# Fitting an antibody to a response regulator from Rhodanobacter

A histidine, able both to pack and to form hydrogen bonds, sits on a helix at the centre of this site. The target is a response regulator from Rhodanobacter, possibly one domain of it, and the binder is an antibody Fv. Nothing here is measured: all structures and effects on binding are computed.

Target sequence: MACQLHPPERNPSMNSSNTPESKMRTLPSLRILLCEDEQLIRMLLADTLSHKGHHVLEASSTKAALQHDLDSVDVLITDIGLPDGSGVDLAHAVRIRRPNLPVIYATGRADHGLTLDAHSAAVIKPYGAEKLFEAIERVTSLAPSA

Starting design: VH: EVKLEESGGGLVQPGGSMKLSCAASGFDIREYAMDWVRQSPEKGLEWVAEIRYTIDGVAIHYAESVKGRFTVSRDDSKSSVYLQMNSLRAEDTGIYYCSGNNLDYWGQGTLVTVSA VL: QVVLTQSPGIMSASPGEKVTITCSASSSVRFIYWFQQKPGTSPKLWIYSTFILESGVPARFRGSGSGTSYSLTISRMEAEDAATYYCQQHHNYPRTFGGGTKLEIK

Predicted complex (target, then binder):
């Protein structure tokens, strides 16, 4: 029996909700902590992620990000430059509690100098939704990433 | 299964008032932006208003053409969103849609006709 | 506010033809959404965040563009694609729609 689950935090898209076959789609719904200090950009990214089926926990600073229930987070997406610190330091703090939590850094520079591992990636500003979705899939899959 | 159902439309004279309701089911309206969009043959689709929760509280925005005359509100316990329309004008005539998750989910619309 | 100008306003295409609908913004925007609407029905989100097809949208559709210039392309027109298409900017408040492009099958 296909697992008859309610989509976790999502209703199916309009196209998928009206057919029996589309109800069996098993796209993962992730809980994403999004740390971005610019309100308009944060809203746009959260809306984009929500359209994809994810649930977004928003923060505008490292302090606010750390106040979320980190045990419920599947992915951290963070700017490197934040008003109260570095997104790199935020990721480090989160990973003390959640080792190997997937992290995506948003950076303005292609030569960013970040040390990336199998559970982290960088997206270069300005980035589109496709690059963000690719990064999420890469850092959250068990498949090796390059 | 997501459903949005608008009600409250009808005929109203210029200068009059009307309140539209949108009943939502199948999702938590607190988690998503909820919008009103209207449509007429002359203007096509026109965004009207949006209400959402943000990290700073409730955020509400209006199209310039309705600012000061329309008020969007929500009642989370009834899973409902409302559009109070005052000082109605002929150009407010159209089909009013309730939409959720940033224009992803749409109701069937309710017709508002403003005519002397 | 950001004004979106769609072109053309109306067009016809034969089955199998490539279709391109354009959306020009009065100032730079970050994302364009596209909606499809058939008579007597509500609009449907078709393409979001400029490039991403909504689930169930045929692969013959493509969104493209950046800055102030965006387009929706159908690689090979099908009869079921006849509809009115609207672009919408999701960058600033107020949200604004283009005037629509009515696409008819020949």
């Amino acid at each position: 029996m296909a697992c008859q689950l309610h989509p976790p935090e999502r209703n199916p898209s309009m196209n998928s909700s009206n057919t029996p076959e589309s109800k069996m789609r098993t796209l993962p719904s992730l809980r994403i902590l999004l740390c971005e200090d610019e309100q308009l950009i944060r809203m746009l990214l959260a809306d984009t992620l929500s359209h994809k089926g994810h649930h977004v926990l928003e923060a505008s600073s490292t302090k606010a990000a750390l106040q979320h229930d980190l045990d419920s987070v599947d992915v951290l997406i963070t700017d490197i430059g934040l008003p109260d610190g570095s997104g790199v330091d935020l990721a480090h703090a989160v990973r003390i509690r959640r080792p190997n939590l997937p992290v995506i850094y948003a950076t303005g520079r292609a030569d960013h100098g970040l040390t990336l591992d199998a559970h982290s990636a960088a997206v270069i500003k300005p980035y589109g939704a496709e690059k963000l979705f690719e990064a999420i899939e890469r850092v959250t899959s068990l498949a090796p990433s390059a | 299964e997501v459903k949005l159902e608008e009600s409250g439309g009808g005929l109203v004279q210029p200068g009059g008032s009307m309140k539209l309701s949108c009943a939502a089911s199948g999702f938590d309206i607190r988690e998503y932006a909820m919008d009103w969009v209207r449509q007429s043959p002359e203007k096509g689709l026109e965004w009207v208003a949006e209400i959402r929760y943000t990290i700073d509280g409730v955020a509400i925005h209006y199209a310039e053409s309705v600012k000061g005359r329309f008020t969007v509100s929500r009642d989370d316990s009834k899973s409902s969103v409302y559009l109070q329309m005052n000082s109605l004008r002929a150009e407010d005539t159209g089909i009013y849609y309730c939409s959720g998750n940033n224009l992803d989910y749409w109701g069937q619309g309710t017709l508002v006709t403003v005519s002397a | 506010q950001v004004v979106l100008t769609q072109s053309p306003g109306i067009m016809s295409a034969s089955p199998g033809e490539k279709v391109t609908i354009t959306c020009s913004a009065s100032s730079s925007v970050r994302f364009i959404y596209w909606f499809q609407q058939k008579p007597g029905t509500s609009p449907k989100l078709w393409i979001y965040s400029t490039f991403i097809l909504e689930s169930g949208v045929p692969a013959r559709f493509r969104g493209s563009g950046s800055g102030t210039s965006y387009s929706l392309t159908i690689s090979r027109m099908e009869a079921e694609d006849a509809a009115t298409y609207y672009c919408q900017q999701h960058h600033n408040y107020p949200r604004t729609f283009g005037g629509g492009t009515k696409l008819e099958i020949k």

Numbering is sequential along each chain. H: marks the heavy chain and L: the light chain, while target residues have no prefix. Each trial is compared with the parent, the best design so far.

At the start, the target's His51 meets H:Asp104, L:Tyr33, L:Leu45 and L:Tyr48. One helical turn away, Asp47 forms a salt bridge with H:Arg52 and hydrogen bonds with H:Asn102 and L:His90.

## H:N101I/L:H90Q

Q: What happens with H:N101I/L:H90Q, in CDR-H3 and CDR-L3?

A: Predicted binding is sharply reduced. In the parent, H:Asn101 hydrogen-bonds to Ser50 and L:His90 to Asp47, but the variant cannot be placed reliably. Isoleucine has no polar group to offer Ser50, though either substitution could be responsible.

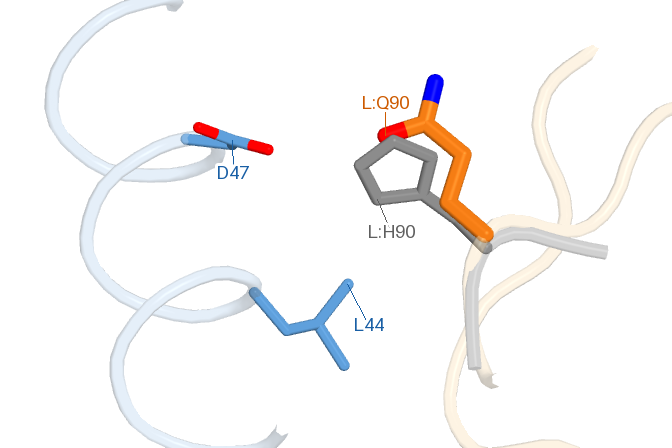
L:H90Q is shown near Leu44 and Asp47, with the old side chain gray, the new one orange and target residues blue. The close-ups each come from a single predicted structure, whose polar contacts are dashed; the text follows the consensus of the predictions, so the two can differ.

## H:Y32W

Q: How does H:Y32W fare in CDR-H1?

A: The modelled interaction gets much stronger, and this variant becomes the parent. Both rings only graze Ser50. The binder shifts, however, so that H:Asp104 gains a salt bridge with Lys23 and H:Tyr105 packs against that lysine. The larger ring may therefore help indirectly.

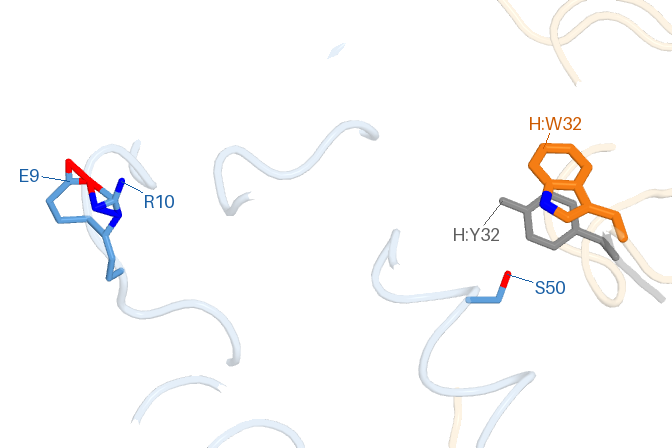
H:Y32W is shown with Glu9, Arg10 and Ser50.

## L:Y33W

Q: What does L:Y33W do in CDR-L1?

A: It greatly reduces predicted binding and is dropped. In this parent, L:Tyr33 simply packs against His51. Tryptophan keeps that contact, adds a hydrogen bond to it and reaches Leu44, as does L:His90 in the shifted pose. These added contacts do not explain the loss.

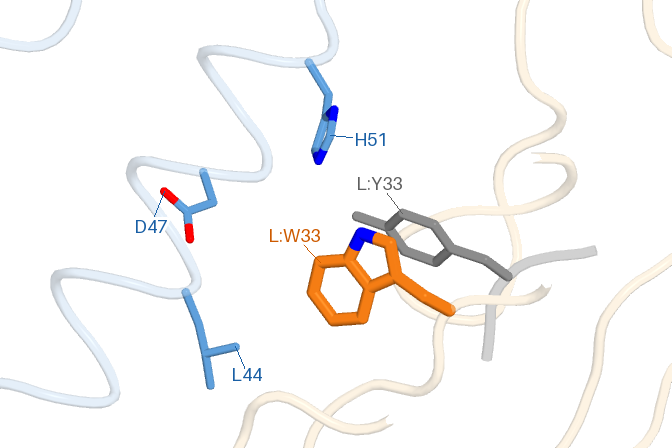
L:Y33W appears beside Leu44, Asp47 and His51.

## H:R52I/H:N101D

Q: What follows from H:R52I/H:N101D, in CDR-H2 and CDR-H3?

A: The modelled interaction gets far weaker, and the parent stays. No dependable pose emerges. Isoleucine cannot replace the salt bridge from H:Arg52 to Asp47, and aspartate puts a charge where H:Asn101 meets Ser50. This trial cannot separate the two effects.

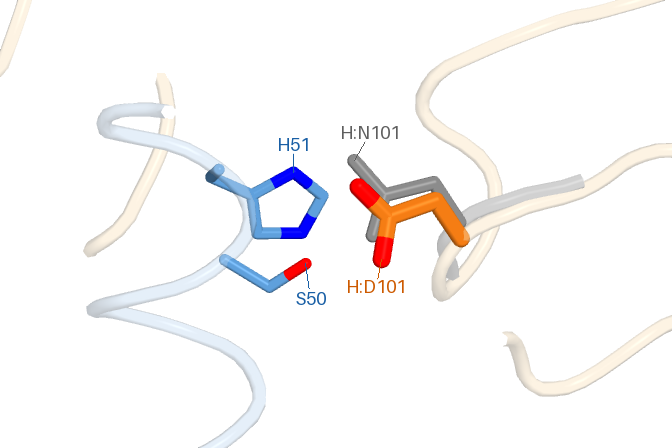
H:N101D is shown near Ser50 and His51, with the variant laid onto the parent's pose.

## L:Y33W/L:F51S

Q: What is the effect of L:Y33W/L:F51S, in CDR-L1 and CDR-L2?

A: Predicted binding is improved, and both substitutions are carried forward. L:Trp33 packs against His51 and adds a hydrogen bond, while L:Ser51, like the phenylalanine, only brushes Glu130. As the pose shifts, L:Arg30 bonds to the backbone of Tyr127, L:His90 reaches Leu44, and H:Asn102 loses its hydrogen bond to Asp47.

Since L:Y33W alone fares badly on the same parent, the serine makes the difference in this pairing. Removing one bulky ring may leave room for the other, but L:F51S is untested alone.

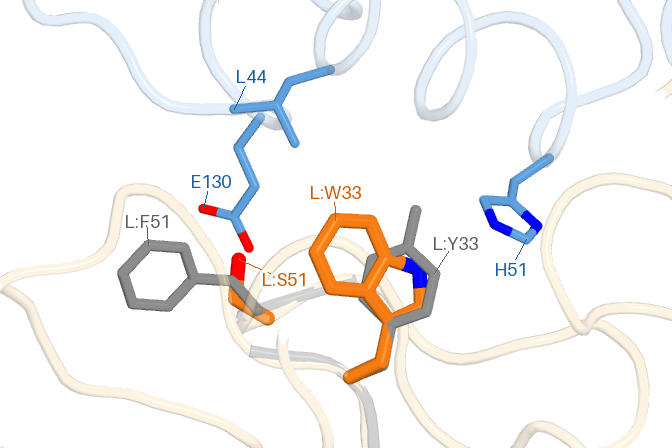
L:Y33W/L:F51S is shown with Leu44, His51 and Glu130, the old binder laid onto the new pose.

## H:I55F

Q: How does H:I55F affect CDR-H2?

A: The modelled interaction gets weaker, so isoleucine stays. H:Ile55 packs against Arg42 and Glu58, whereas phenylalanine only skims Glu58, although L:Trp33 gains contact with Leu44. A compact, branched side chain probably fits these long charged residues better than a flat ring.

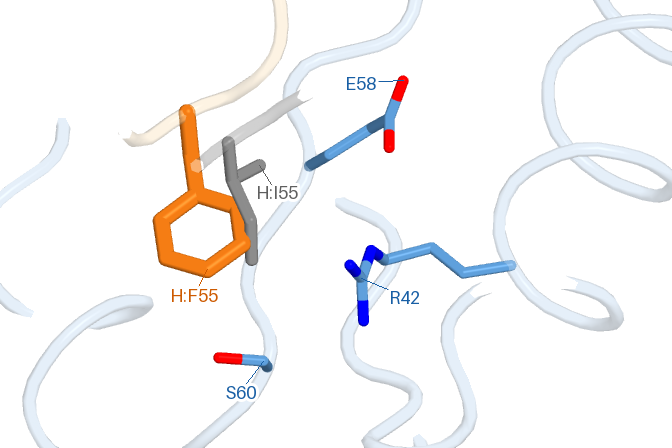
H:I55F is drawn with Arg42, Glu58 and Ser60.

## H:Y105W

Q: What comes of H:Y105W in CDR-H3?

A: Predicted binding is reduced, and the substitution is set aside. H:Tyr105 now lightly touches Pro8 and Arg10, while tryptophan holds no lasting target contact. In the shifted pose, H:Asn102 trades a hydrogen bond to His51 for one to Asp47. The bulkier ring may disturb the loop.

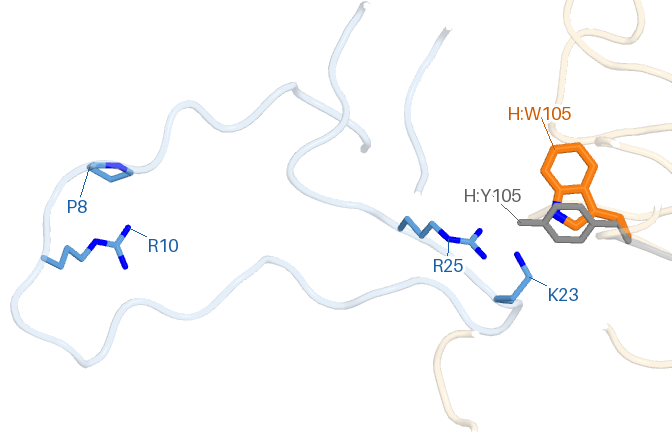
H:Y105W is shown with Pro8, Arg10, Lys23 and Raginine25.

## H:Y105R

Q: And H:Y105R, at the same position?

A: Predicted binding is essentially unchanged, and the parent is kept. Arginine also gives up the faint contacts with Pro8 and Arg10, while L:His90 gains packing against Asp47. Those faint contacts thus seem dispensable, and a flexible side chain may be easier to accommodate than tryptophan.

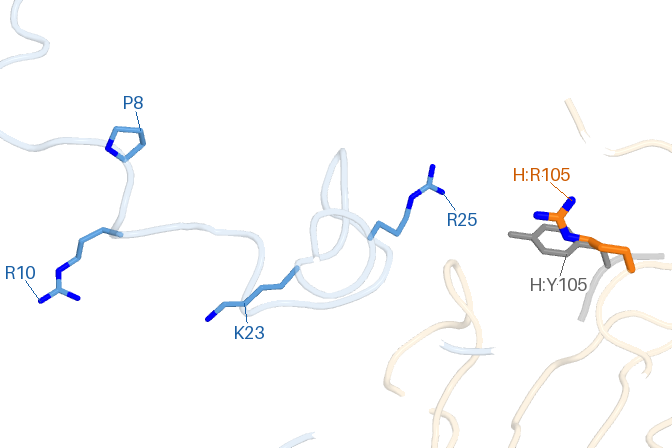
H:Y105R is shown with Pro8, Arg10, Lys23 and Arg25.

## L:Y48L/L:Y93K

Q: How does L:Y48L/L:Y93K fare, in the framework and CDR-L3?

A: A far weaker modelled interaction leaves the parent in place. L:Tyr48 packs against His51 and Phe133, and L:Tyr93 against Met43. Without these two rings, the binder finds no convincing position. Lost aromatic packing is a plausible cause, though neither substitution is isolated.

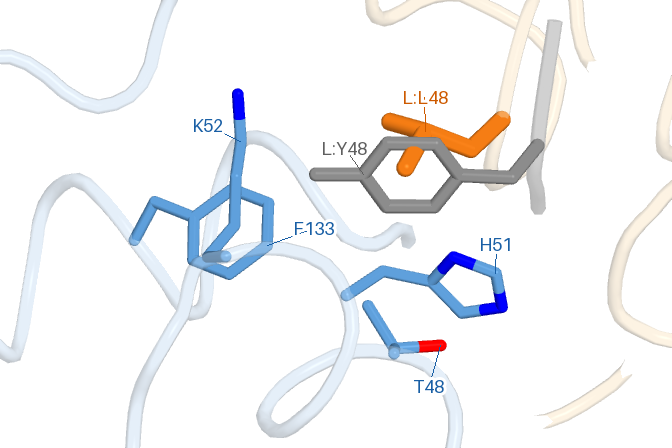
L:Y48L appears with Thr48, His51, Lys52 and Phe133.

## H:N102S

Q: What does H:N102S do in CDR-H3?

A: It strengthens the modelled interaction and gives a new parent. Asparagine packs against Asp47 and His51 and hydrogen-bonds to His51. Serine keeps the backbone bond to His51 and the packing on Asp47, but directs its hydroxyl to Asp47. H:Asn101 also gains a backbone bond to His51, and L:Trp33 packs against Leu44. The shorter side chain may let the loop settle against the helix.

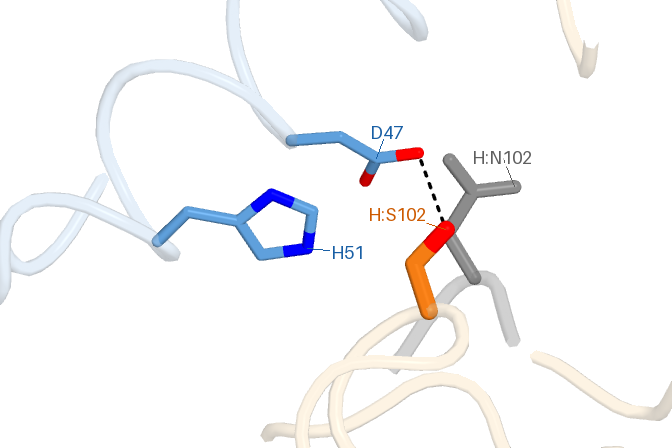
H:N102S is drawn beside Asp47 and His51.

## L:Y48H/L:S49D

Q: What happens with L:Y48H/L:S49D, where the framework meets CDR-L2?

A: Predicted binding is greatly reduced, and neither substitution is kept. The variant has no trustworthy pose. Histidine offers His51 and Phe133 a smaller ring than L:Tyr48 does, and aspartate brings a charge where L:Ser49 hydrogen-bonds to Thr48. Either could be costly.

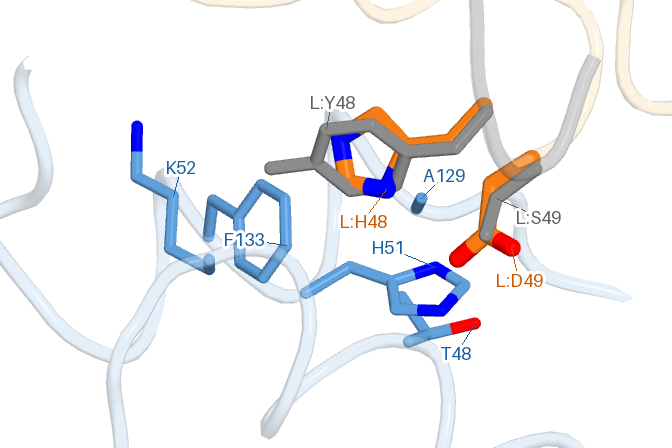
L:Y48H/L:S49D is laid onto the parent's pose, with Thr48, His51, Lys52, Ala129 and Phe133.

## L:S55F

Q: What is the effect of L:S55F in CDR-L2?

A: The modelled interaction stays about the same, so serine remains. L:Ser55 packs against Lys23 and Met24 and bonds to the backbone of Met24. Phenylalanine merely brushes Lys23 and Arg25, but L:Phe31 gains contact with Gly128, which may offset the loss.

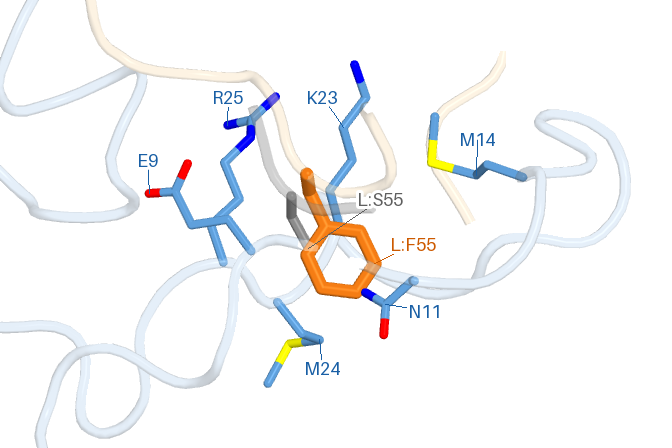
L:S55F is shown with Glu9, Asn11, Met14, Lys23, Met24 and Arg25.

## H:D104T

Q: How does H:D104T fare in CDR-H3?

A: Predicted binding is heavily reduced, and the parent stands. H:Asp104 forms salt bridges with Lys23 and Arg25 and packs against His51. Threonine offers only a hydrogen bond to His51, and L:Leu45 loses its packing there. This basic patch appears to need a negative partner.

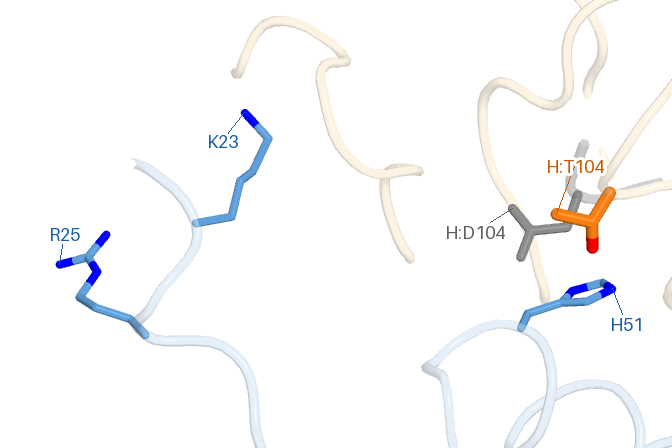
H:D104T appears with Lys23, Arg25 and His51.

## H:N101D

Q: What does H:N101D do on its own in CDR-H3?

A: The modelled interaction gets much weaker, and asparagine is retained. The hydrogen bond to Ser50 survives, but both this residue and H:Ser102 lose their backbone bonds to His51, and H:Glu31 leaves His55. New packing by L:Phe31 on Gly128 and L:Tyr93 on Leu40 does not compensate. A charge here probably unsettles the loop, and may also contribute to the result with H:R52I/H:N101D.

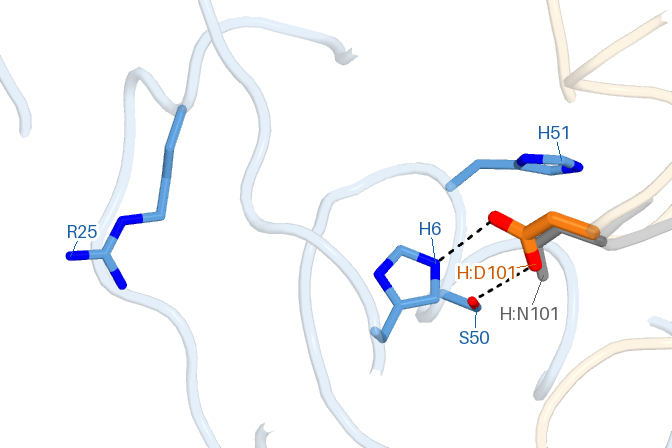
H:N101D is shown with His6, Arg25, Ser50 and His51.

## What the target wants from a binder

The best design carries H:Y32W/H:N102S/L:Y33W/L:F51S, and its predicted binding is much improved over the start.

Final design: VH: EVKLEESGGGLVQPGGSMKLSCAASGFDIREWAMDWVRQSPEKGLEWVAEIRYTIDGVAIHYAESVKGRFTVSRDDSKSSVYLQMNSLRAEDTGIYYCSGNSLDYWGQGTLVTVSA VL: QVVLTQSPGIMSASPGEKVTITCSASSSVRFIWWFQQKPGTSPKLWIYSTSILESGVPARFRGSGSGTSYSLTISRMEAEDAATYYCQQHHNYPRTFGGGTKLEIK

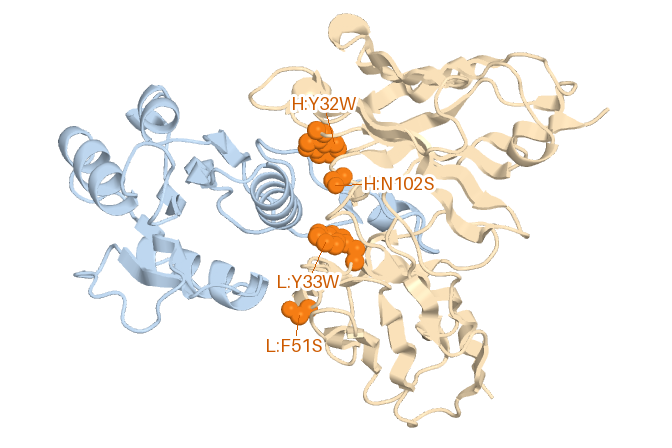
The final complex shows the target in pale blue, the binder in pale orange and the changed side chains as orange spheres.

The predictions favor surrounding His51 with the rings of L:Trp33 and L:Tyr48 and the backbone of CDR-H3. That loop does best with neutral H:Asn101 at Ser50, small H:Ser102 at Asp47, and acidic H:Asp104 at Lys23 and Arg25. They also favor branched H:Ile55 against Arg42 and Glu58, and tryptophan at H:32 despite its slight contact.

H:Arg52, L:Ser49, L:His90 and L:Tyr93 seem worth keeping, though they, like L:Tyr48, are changed only in pairs. The predictions argue against a negative charge at H:101, a neutral residue at H:104, added bulk at H:55 or H:105, and L:Trp33 while L:Phe51 remains.